# Fitting a minibinder to a Chondromyces STAS/SEC14 domain protein

The target is a STAS/SEC14 domain-containing protein from Chondromyces, and the sequence here may cover just one domain of it. The site is a largely hydrophobic surface of helices, strands and loops that also includes positively charged arginines.

Target sequence: MSTAAAARPSSTTSSHRIDEGANDVHIGRHRVWRQPSDVVHLVIDGDISAQEILLIFEQYRLAAREHGYVLVIADASGLGTVSADARRALGGGSSIPMRGTVIHSTSFHARIIARLVAGVMSLFTPTDDHPVVFLPGEAEANAWINARRVSLSAVA

Starting minibinder, 65 residues with three helices: MPFLTDEDLEALSEEELDEILDKAFDLIRLLMAFYGPHKREAVDAFLRFSDDIRRRYRRLRRRRR

Computed backbone of the complex, before any changes:
């Protein structure tokens, strides 16, 4: 089947040269872009649906196809409701070679949420190649992702 | 609960607390899609934490009336 004309053309090569997020993909109200091309940035704005999860995962797969892995940095300051259908769609992510996810938020509510989630996750810390962390701000999140990228390059 | 202070809880209305706990639950379920074998345990732990947080919140509100 060679009808891949619906795939985004390699005109997105500018995403490898443009570091300002000029290639933002809007998925509903959410913004997604890759910078560098192995790191998916996600800004969540409102509720997130099953269809939106699947589209976001396609961005993860694009990065993984190019690099063999994907890292995710997500700003959850605007996170709304995650429907039951959306939660089921998240199961499709288990096949994606994700090697690090950081979630951050500037809102008071999101920082409380992050503490609760981190507390639970610390009891069931994953031992695999996909650490997930919650950090209070963008600067700390960027530092974590950069350190993770360096770590992955050294092991390659 | 070691993750939330009395000050944190006192800053929240009951509706805000419920929303926060619902969102935290959604995020835990999201993350547990990647962990598989621990999903039930993590969900159960969070439900226990949530109950404890709600009880502590109600006690704080009774002191203030």
């Amino acid at each position: 089947m060679s009808t891949a004309a619906a795939a985004r053309p390699s005109s997105t090569t500018s995403s490898h040269r443009i570091d300002e997020g000029a290639n933002d993909v809007h998925i509903g109200r959410h913004r997604v872009w890759r910078q560098p091309s192995d790191v998916v940035h996600l800004v969540i704005d409102g509720d997130i649906s099953a269809q939106e999860i699947l589209l976001i995962f396609e961005q993860y797969r694009l990065a993984a196809r190019e690099h063999g892995y994907v890292l995710v940095i997500a700003d959850a300051s605007g996170l709304g409701t995650v429907s039951a259908d959306a939660r089921r769609a998240l199961g499709g992510g288990s096949s994606i070679p994700m090697r690090g996810t950081v979630i951050h938020s500037t809102s008071f509510h999101a920082r409380i949420i992050a503490r609760l989630v981190a507390g639970v996750m610390s009891l069931f810390t994953p031992t695999d190649d996909h650490p997930v962390v919650f950090l209070p701000g963008e600067a700390e999140a960027n530092a974590w992702i950069n350190a993770r990228r360096v770590s992955l390059s050294a092991v390659a | 609960m070691p993750f939330l202070t009395d000050e944190d809880l006192e800053a929240l209305s009951e509706e805000e607390l419920d929303e926060i706990l619902d969102k935290a639950f959604d995020l835990i379920r999201l993350l547990m899609a990647f962990y598989g074998p621990h999903k039930r345990e993590a969900v159960d732990a969070f439900l226990r934490f949530s109950d404890d947080i709600r009880r502590r919140y109600r006690r704080l509100r009774r002191r203030r009336r």

Every structure and binding outcome described here was predicted by computer, and none was measured in an experiment. At each step, a script mutated the running best, and the mutations were kept only if computed binding went up. All mutations were in the binder.

## 1. Glu41Leu

Glu41, in the binder's third helix, rested against target Phe124. Swapping it for leucine left computed binding about the same, so the starting design stayed the running best. Leucine met the same ring, suggesting that extra hydrophobicity offered little here.

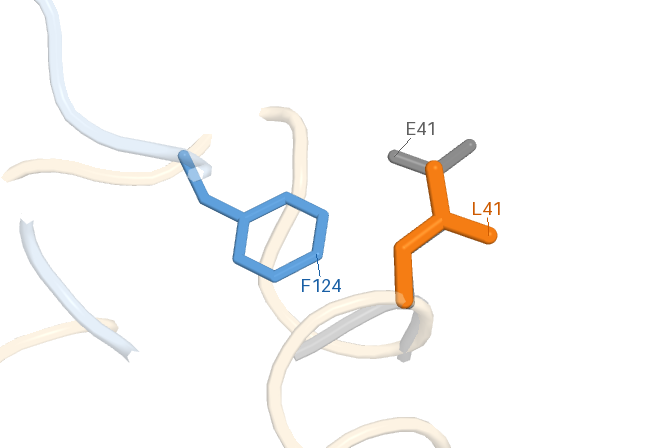
Glu41Leu beside target Phe124, with the old side chain in gray, the new one in orange and the target in blue. Throughout, dashed lines are the polar contacts of just the one model drawn; the text counts only contacts that most of the models share.

## 2. Glu16Arg/Ile28Val

In the second helix, Glu16 touched target His109, and Ile28 lay against target Val117 and Val120. Computed binding went down, and the pair was dropped. The binder could not be placed reliably on the target, so there were no contacts to show whether the reversed charge or the smaller side chain mattered more.

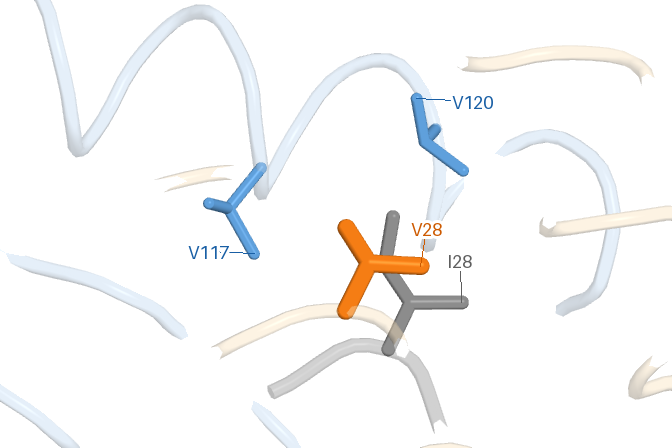
Ile28Val with target Val117 and Val120.

## 3. Glu16Asp/Lys23Asn

Glu16 sat against target His109, while Lys23, two turns along, touched target Ile113 and hydrogen-bonded to the backbone of target Leu79. Shortening both made little difference to computed binding, and neither mutation was kept. The His109 and Ile113 contacts survived but the hydrogen bond did not, so that bond was probably dispensable.

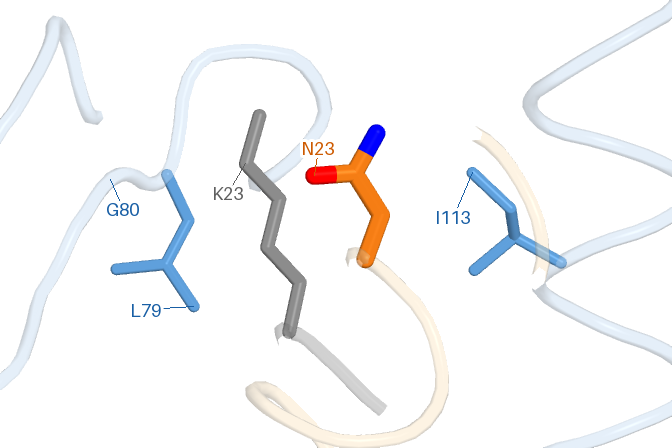
Lys23Asn with target Leu79, Gly80 and Ile113.

## 4. Asp8Glu/Tyr35Asn

Asp8, in the first helix, formed a salt bridge with target Arg115. Tyr35, at the end of the second, leaned on target Met121 and Pro126. Computed binding held roughly steady, leaving the running best in place.

Glu8 preserved the bridge, Asn35 only grazed target Phe124 and Thr125, and binder Phe3 gained a backbone hydrogen bond to Arg115. Small gains and losses may have cancelled.

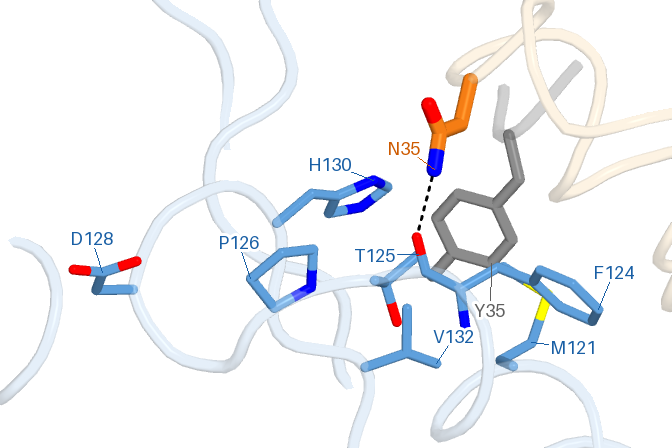
Tyr35Asn with target Met121, Phe124, Thr125 and Pro126.

## 5. Phe3Leu/Asp26Asn

Phe3, in the opening loop, lay over target Gly119, and Asp26, in the second helix, made a salt bridge with target Arg87. Computed binding went up, making this the running best.

Leu3 moved onto target Leu116, a natural hydrophobic partner, while Asn26 had no stable contact. Better loop packing or the removal of a charge that was costly to bury could have outweighed the lost bridge.

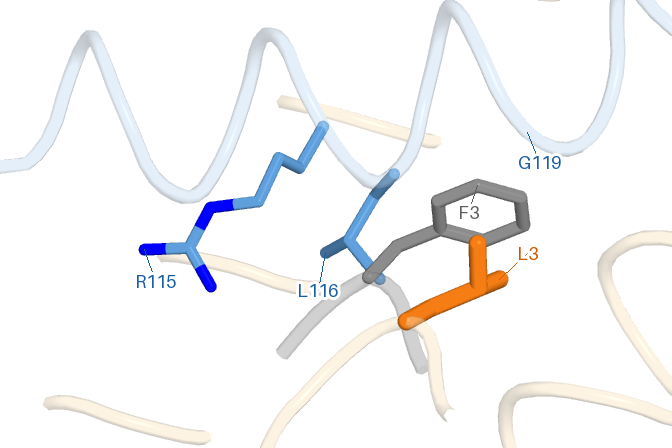
Phe3Leu with target Arg115, Leu116 and Gly119.

## 6. Ala24Pro/Arg29Ala

Midway along the second helix, Ala24 nestled against target Leu116, and Arg29 touched target Arg87 despite their like charges. The pair sent computed binding far down and was discarded. No dependable model of the complex emerged. Proline is the likelier cause, since it breaks a helix's backbone hydrogen bonding, but it was not tested alone.

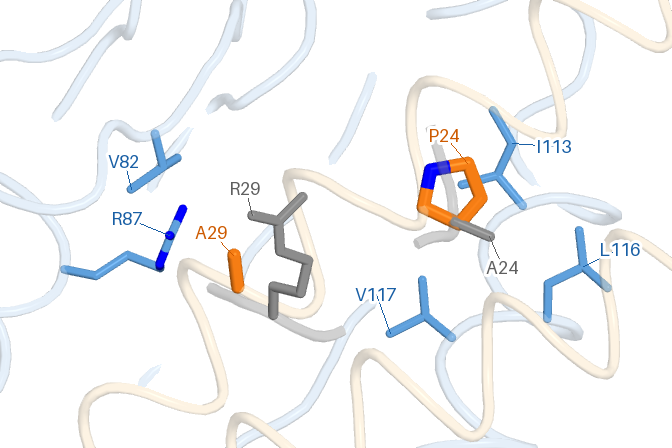
Ala24Pro/Arg29Ala with target Arg87, Ile113 and Leu116.

## 7. Ile20Leu/Ile28Val

On the same helix, Ile20 contacted target His109 and Ile112, and Ile28 spanned target Val117 and Val120. Computed binding went down, so the step 5 design remained the running best.

Leu20 added target Ile113, but Val28 no longer reached Val120, and neighbouring contacts shifted. Valine had now appeared in two setbacks, hinting that it was too short for position 28.

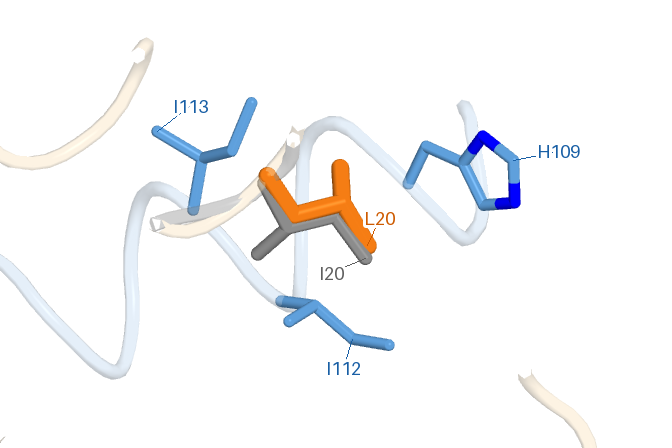
Ile20Leu with target His109, Ile112 and Ile113.

## 8. Ile28Leu/Lys39Phe

Ile28 sat against target Val117 and Val120, whereas Lys39, at the start of the third helix, had no consistent partner. This time computed binding went up, and both mutations were carried forward.

Leu28 held both valines, and Phe39 made no stable contact in this model. Nearby, binder Leu27 shifted from target Phe134 to Leu79, and binder Leu31 from target Val132 to Phe134. The helix may have seated better, though neither mutation can be credited alone.

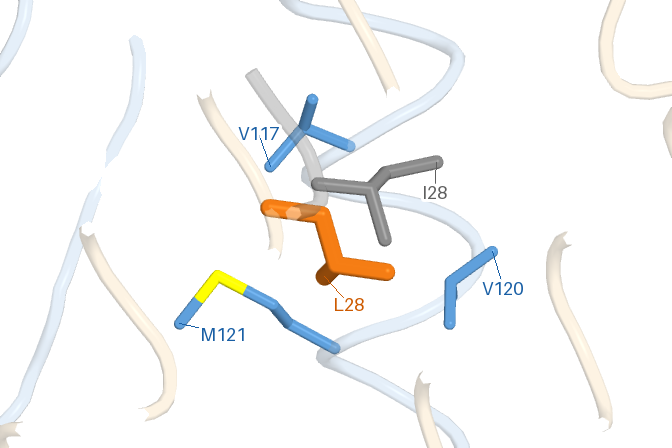
Ile28Leu with target Val117, Val120 and Met121.

## 9. Asp8Glu/Phe34Leu

Asp8 was paired with target Arg115, and Phe34, late in the second helix, lay among target Phe57, Tyr60, Met98 and His130. With both replaced, computed binding went up, giving a new running best.

Glu8 kept the salt bridge, and Leu34 settled against target Phe57, Leu90 and Met98. Leucine may fit this hydrophobic patch more easily than a rigid ring, although the longer acid could also have helped.

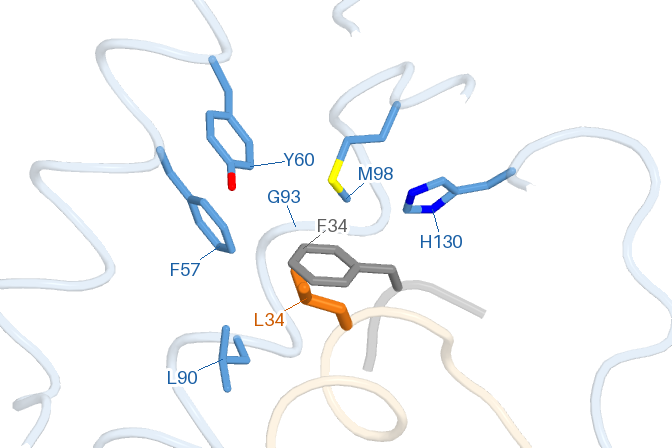
Phe34Leu with target Phe57, Tyr60, Leu90, Met98 and His130.

## 10. Leu4Val/Asn26Asp

Leu4, in the opening loop, covered target Ile112 and Leu116. Asn26 by now hydrogen-bonded to the backbone of target Gly80. Computed binding went down sharply, and the pair was rejected.

Val4 retained both partners, but Asp26 lost the bond and merely brushed target Gly80, Thr81 and Val82. Unlike asparagine, a charged aspartate side chain cannot donate a hydrogen bond, which may explain the drop.

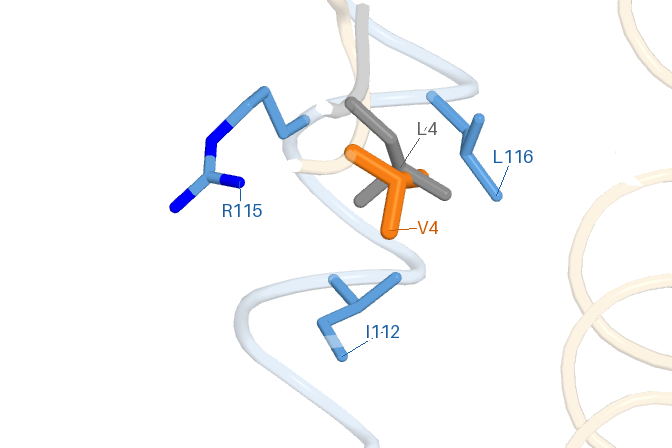
Leu4Val with target Ile112, Arg115 and Leu116.

## 11. Leu3Asp/Ile53Tyr

Leu3 touched target Leu116, which binder Ile53, in the third helix, only just reached. Computed binding was essentially unchanged, and the step 9 design stood. Asp3 made a backbone hydrogen bond to target Arg115 while Tyr53 took over Leu116, so one contact may simply have replaced another.

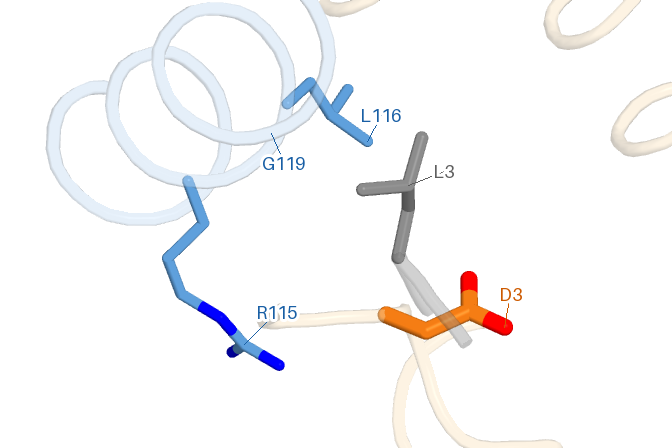
Leu3Asp with target Arg115, Leu116 and Gly119.

## 12. Ile20Met/Lys23Leu

Ile20 lay among target His109, Ile112 and Ile113, and Lys23 also touched Ile113. Computed binding went down steeply, so neither mutation stayed.

Both new residues kept the same partners. Elsewhere, binder Leu30 lost target Leu79 and binder Leu31 gained target Ile103. These modest shifts do not explain so large a loss.

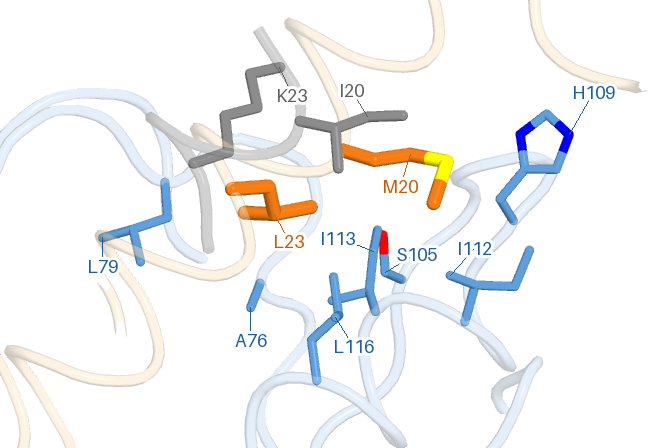
Ile20Met/Lys23Leu with target Leu79, His109, Ile112 and Ile113.

## 13. Leu30Phe

Leu30, in the second helix, sat between target Leu79 and Leu90. Phenylalanine pushed computed binding up and joined the running best.

The ring kept both partners and also reached target Ile44, Ile48 and Val82, while binder Arg29 moved away from the like charge of target Arg87. This gain belongs to a single mutation, which probably filled hydrophobic space that leucine had left empty.

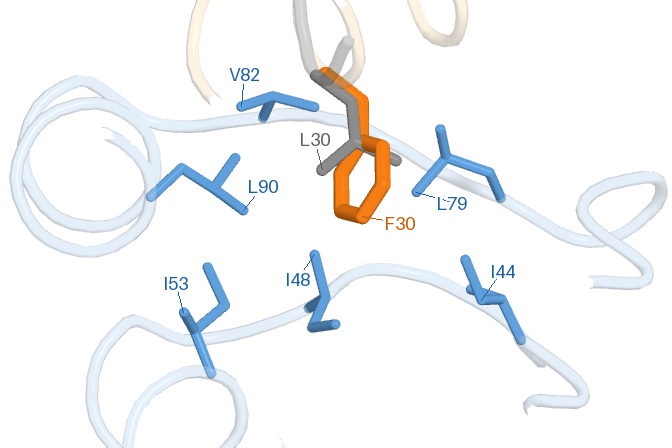
Leu30Phe with target Ile44, Ile48, Leu79, Val82 and Leu90.

## 14. Leu4Glu/Leu28Met

Leu4 rested on target Ile112 and Leu116, and Leu28 on target Val117 and Val120. The mutations took computed binding down and were set aside.

Glu4 gained a salt bridge with target Arg115 but gave up Leu116. Met28 kept both valines, and binder Phe30 lost target Val82. The new bridge apparently did not make up for the altered packing.

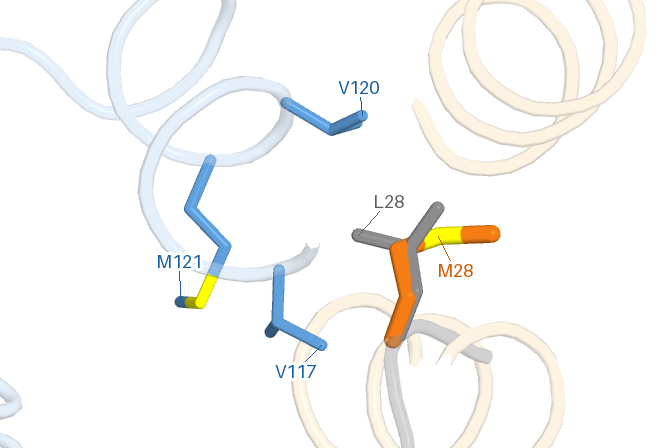
Leu28Met with target Val117, Val120 and Met121.

## 15. Leu4Phe/Ala24Leu/Pro37Asp/Ala42Leu

Leu4 contacted target Ile112 and Leu116, Ala24 shared Leu116, and Ala42, in the third helix, faced target Phe124. Pro37, in a loop, had no lasting contact. Computed binding went far down, and all four were discarded.

The complex could not be modelled with confidence. Crowding is plausible, since three interface residues grew at once, but losing the proline might also have disturbed the loop.

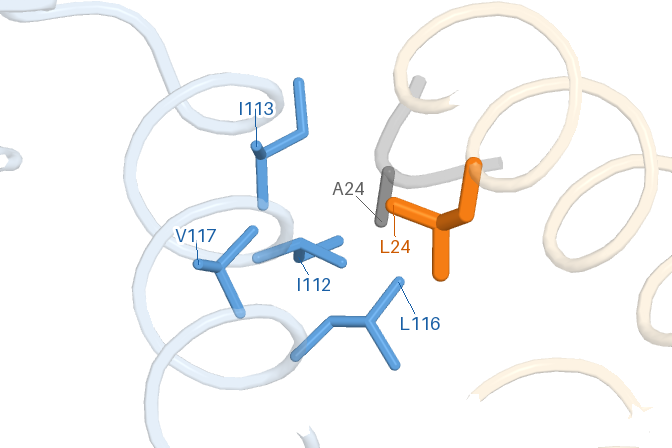
Ala24Leu with target Ile112, Ile113, Leu116 and Val117.

## 16. Glu16Gln/Phe39Gly

Glu16 touched target His109, and Phe39 had come to lie against target Arg87. Computed binding went down, leaving step 13 as the running best.

Gln16 kept its contact, but Gly39 offered Arg87 nothing. Binder Arg29 drew close to that arginine again, and binder Phe30 lost target Ile48. Aromatic rings pair well with arginine and glycine tends to loosen helices, so position 39 is a reasonable suspect.

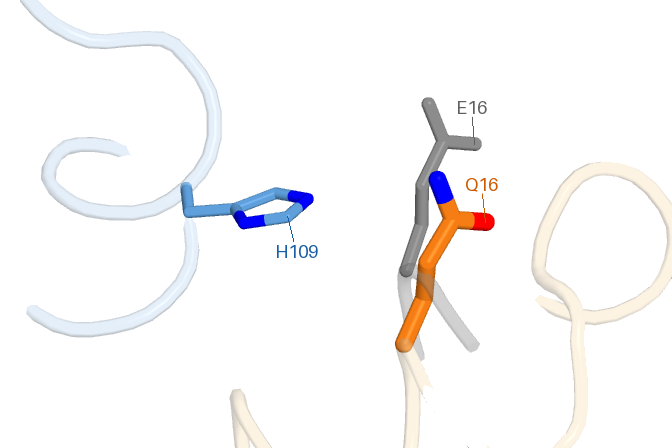
Glu16Gln with target His109.

## 17. Asn26Leu/Phe30Trp

Asn26 lay along target Leu79 and Gly80, bonding to the latter's backbone. Phe30 filled the pocket of target Ile44, Ile48, Leu79, Val82 and Leu90. Computed binding went down by a wide margin, and the pair was dropped.

Leu26 shifted to target Thr81 and Val82, without the hydrogen bond. Trp30 reached target Ile53 but lost Ile44, Leu79 and Val82. The missing bond, an oversized ring or both could be responsible.

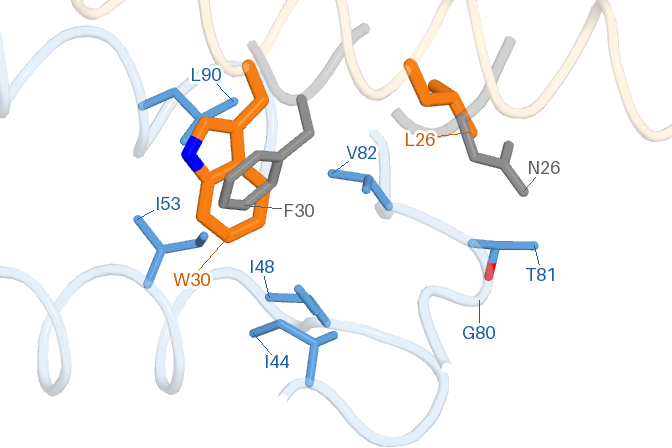
Asn26Leu/Phe30Trp with target Ile44, Ile48, Gly80, Val82 and Leu90.

## 18. Leu4Val/Tyr35Ile/Arg40Asp/Phe49Glu

Leu4 covered target Ile112 and Leu116. Tyr35 touched target Thr127, His130 and Val132, hydrogen-bonding to the backbone of the first two. In the third helix, Arg40 had no regular partner and Phe49 met target Val120. Computed binding went up, and all four mutations entered the running best.

Val4 kept its partners, Ile35 moved to target Thr125, and Glu49 only skimmed target Leu116. Asp40 formed a salt bridge with target Arg87, a plausible source of the gain, though it was never isolated. Valine's acceptance here also points to Asn26Asp as the problem in step 10.

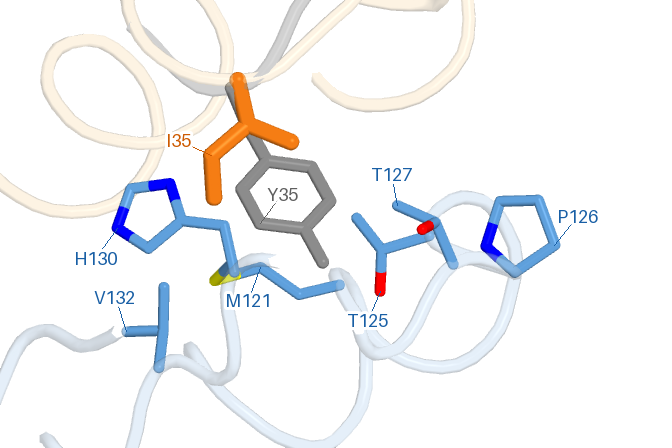
Tyr35Ile with target Thr125, Thr127, His130 and Val132.

## 19. Glu16Ser/Ala42Phe

Glu16 rested against target His109, and Ala42 against target Phe124. Computed binding went down heavily, and neither mutation was kept.

Ser16 scarcely reached His109. Phe42 spread across target Val120, Met121 and Phe124, while binder Leu31 lost Met121 and binder His38 lost Phe124. The ring may have displaced its neighbours, although the weakened His109 contact could have contributed.

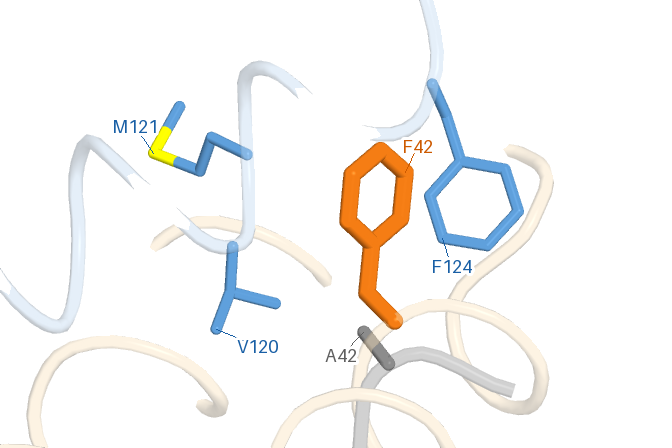
Ala42Phe with target Val120, Met121 and Phe124.

## The resulting design

The overall best came from step 18, with computed binding far above the start and a confidently predicted interface. It carried Phe3Leu/Leu4Val/Asp8Glu/Asp26Asn/Ile28Leu/Leu30Phe/Phe34Leu/Tyr35Ile/Lys39Phe/Arg40Asp/Phe49Glu.

Final sequence: MPLVTDEELEALSEEELDEILDKAFNLLRFLMALIGPHFDEAVDAFLRESDDIRRRYRRLRRRRR

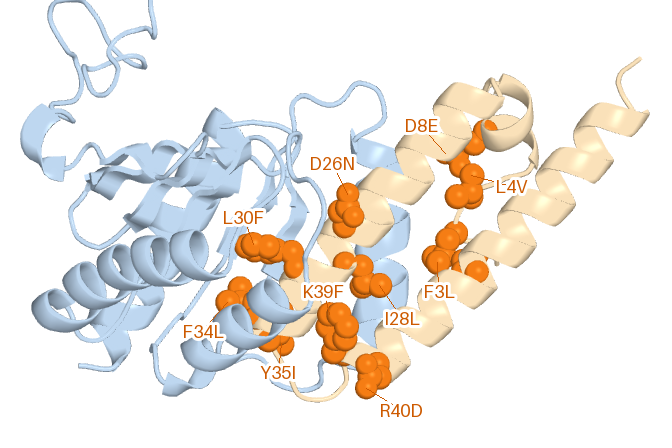
The final complex, with the target in pale blue, the binder in pale orange and side chains that differ from the start as orange spheres.

## What this target wants from a binder

The predictions favor a second helix with a carefully sized hydrophobic face, built from binder Ile20, Leu27, Leu28, Phe30, Leu31, Met32 and Leu34. The clearest evidence supports phenylalanine at position 30, reaching target Ile44 and Ile48. The other preferences are inferred from contacts and from mutations made in groups.

Around that face, the models favor binder Asn26 bonding to the backbone of target Gly80, acids at binder positions 8 and 40 for target Arg115 and Arg87, and a ring at 39 beside Arg87. Aliphatic residues at binder positions 3 and 4 suit the surface around target Leu116, and alanine suits the close approaches at 24 and 42.

The predictions argue against proline at binder position 24, bulk at 24 or 42, aspartate or leucine at 26, valine at 28, tryptophan at 30 and glycine at 39. They also suggest caution over removing the acid at 16 or combining Met20 with Leu23. Overall, they favor side chains that match the local space and polarity over ones that are merely larger or more hydrophobic.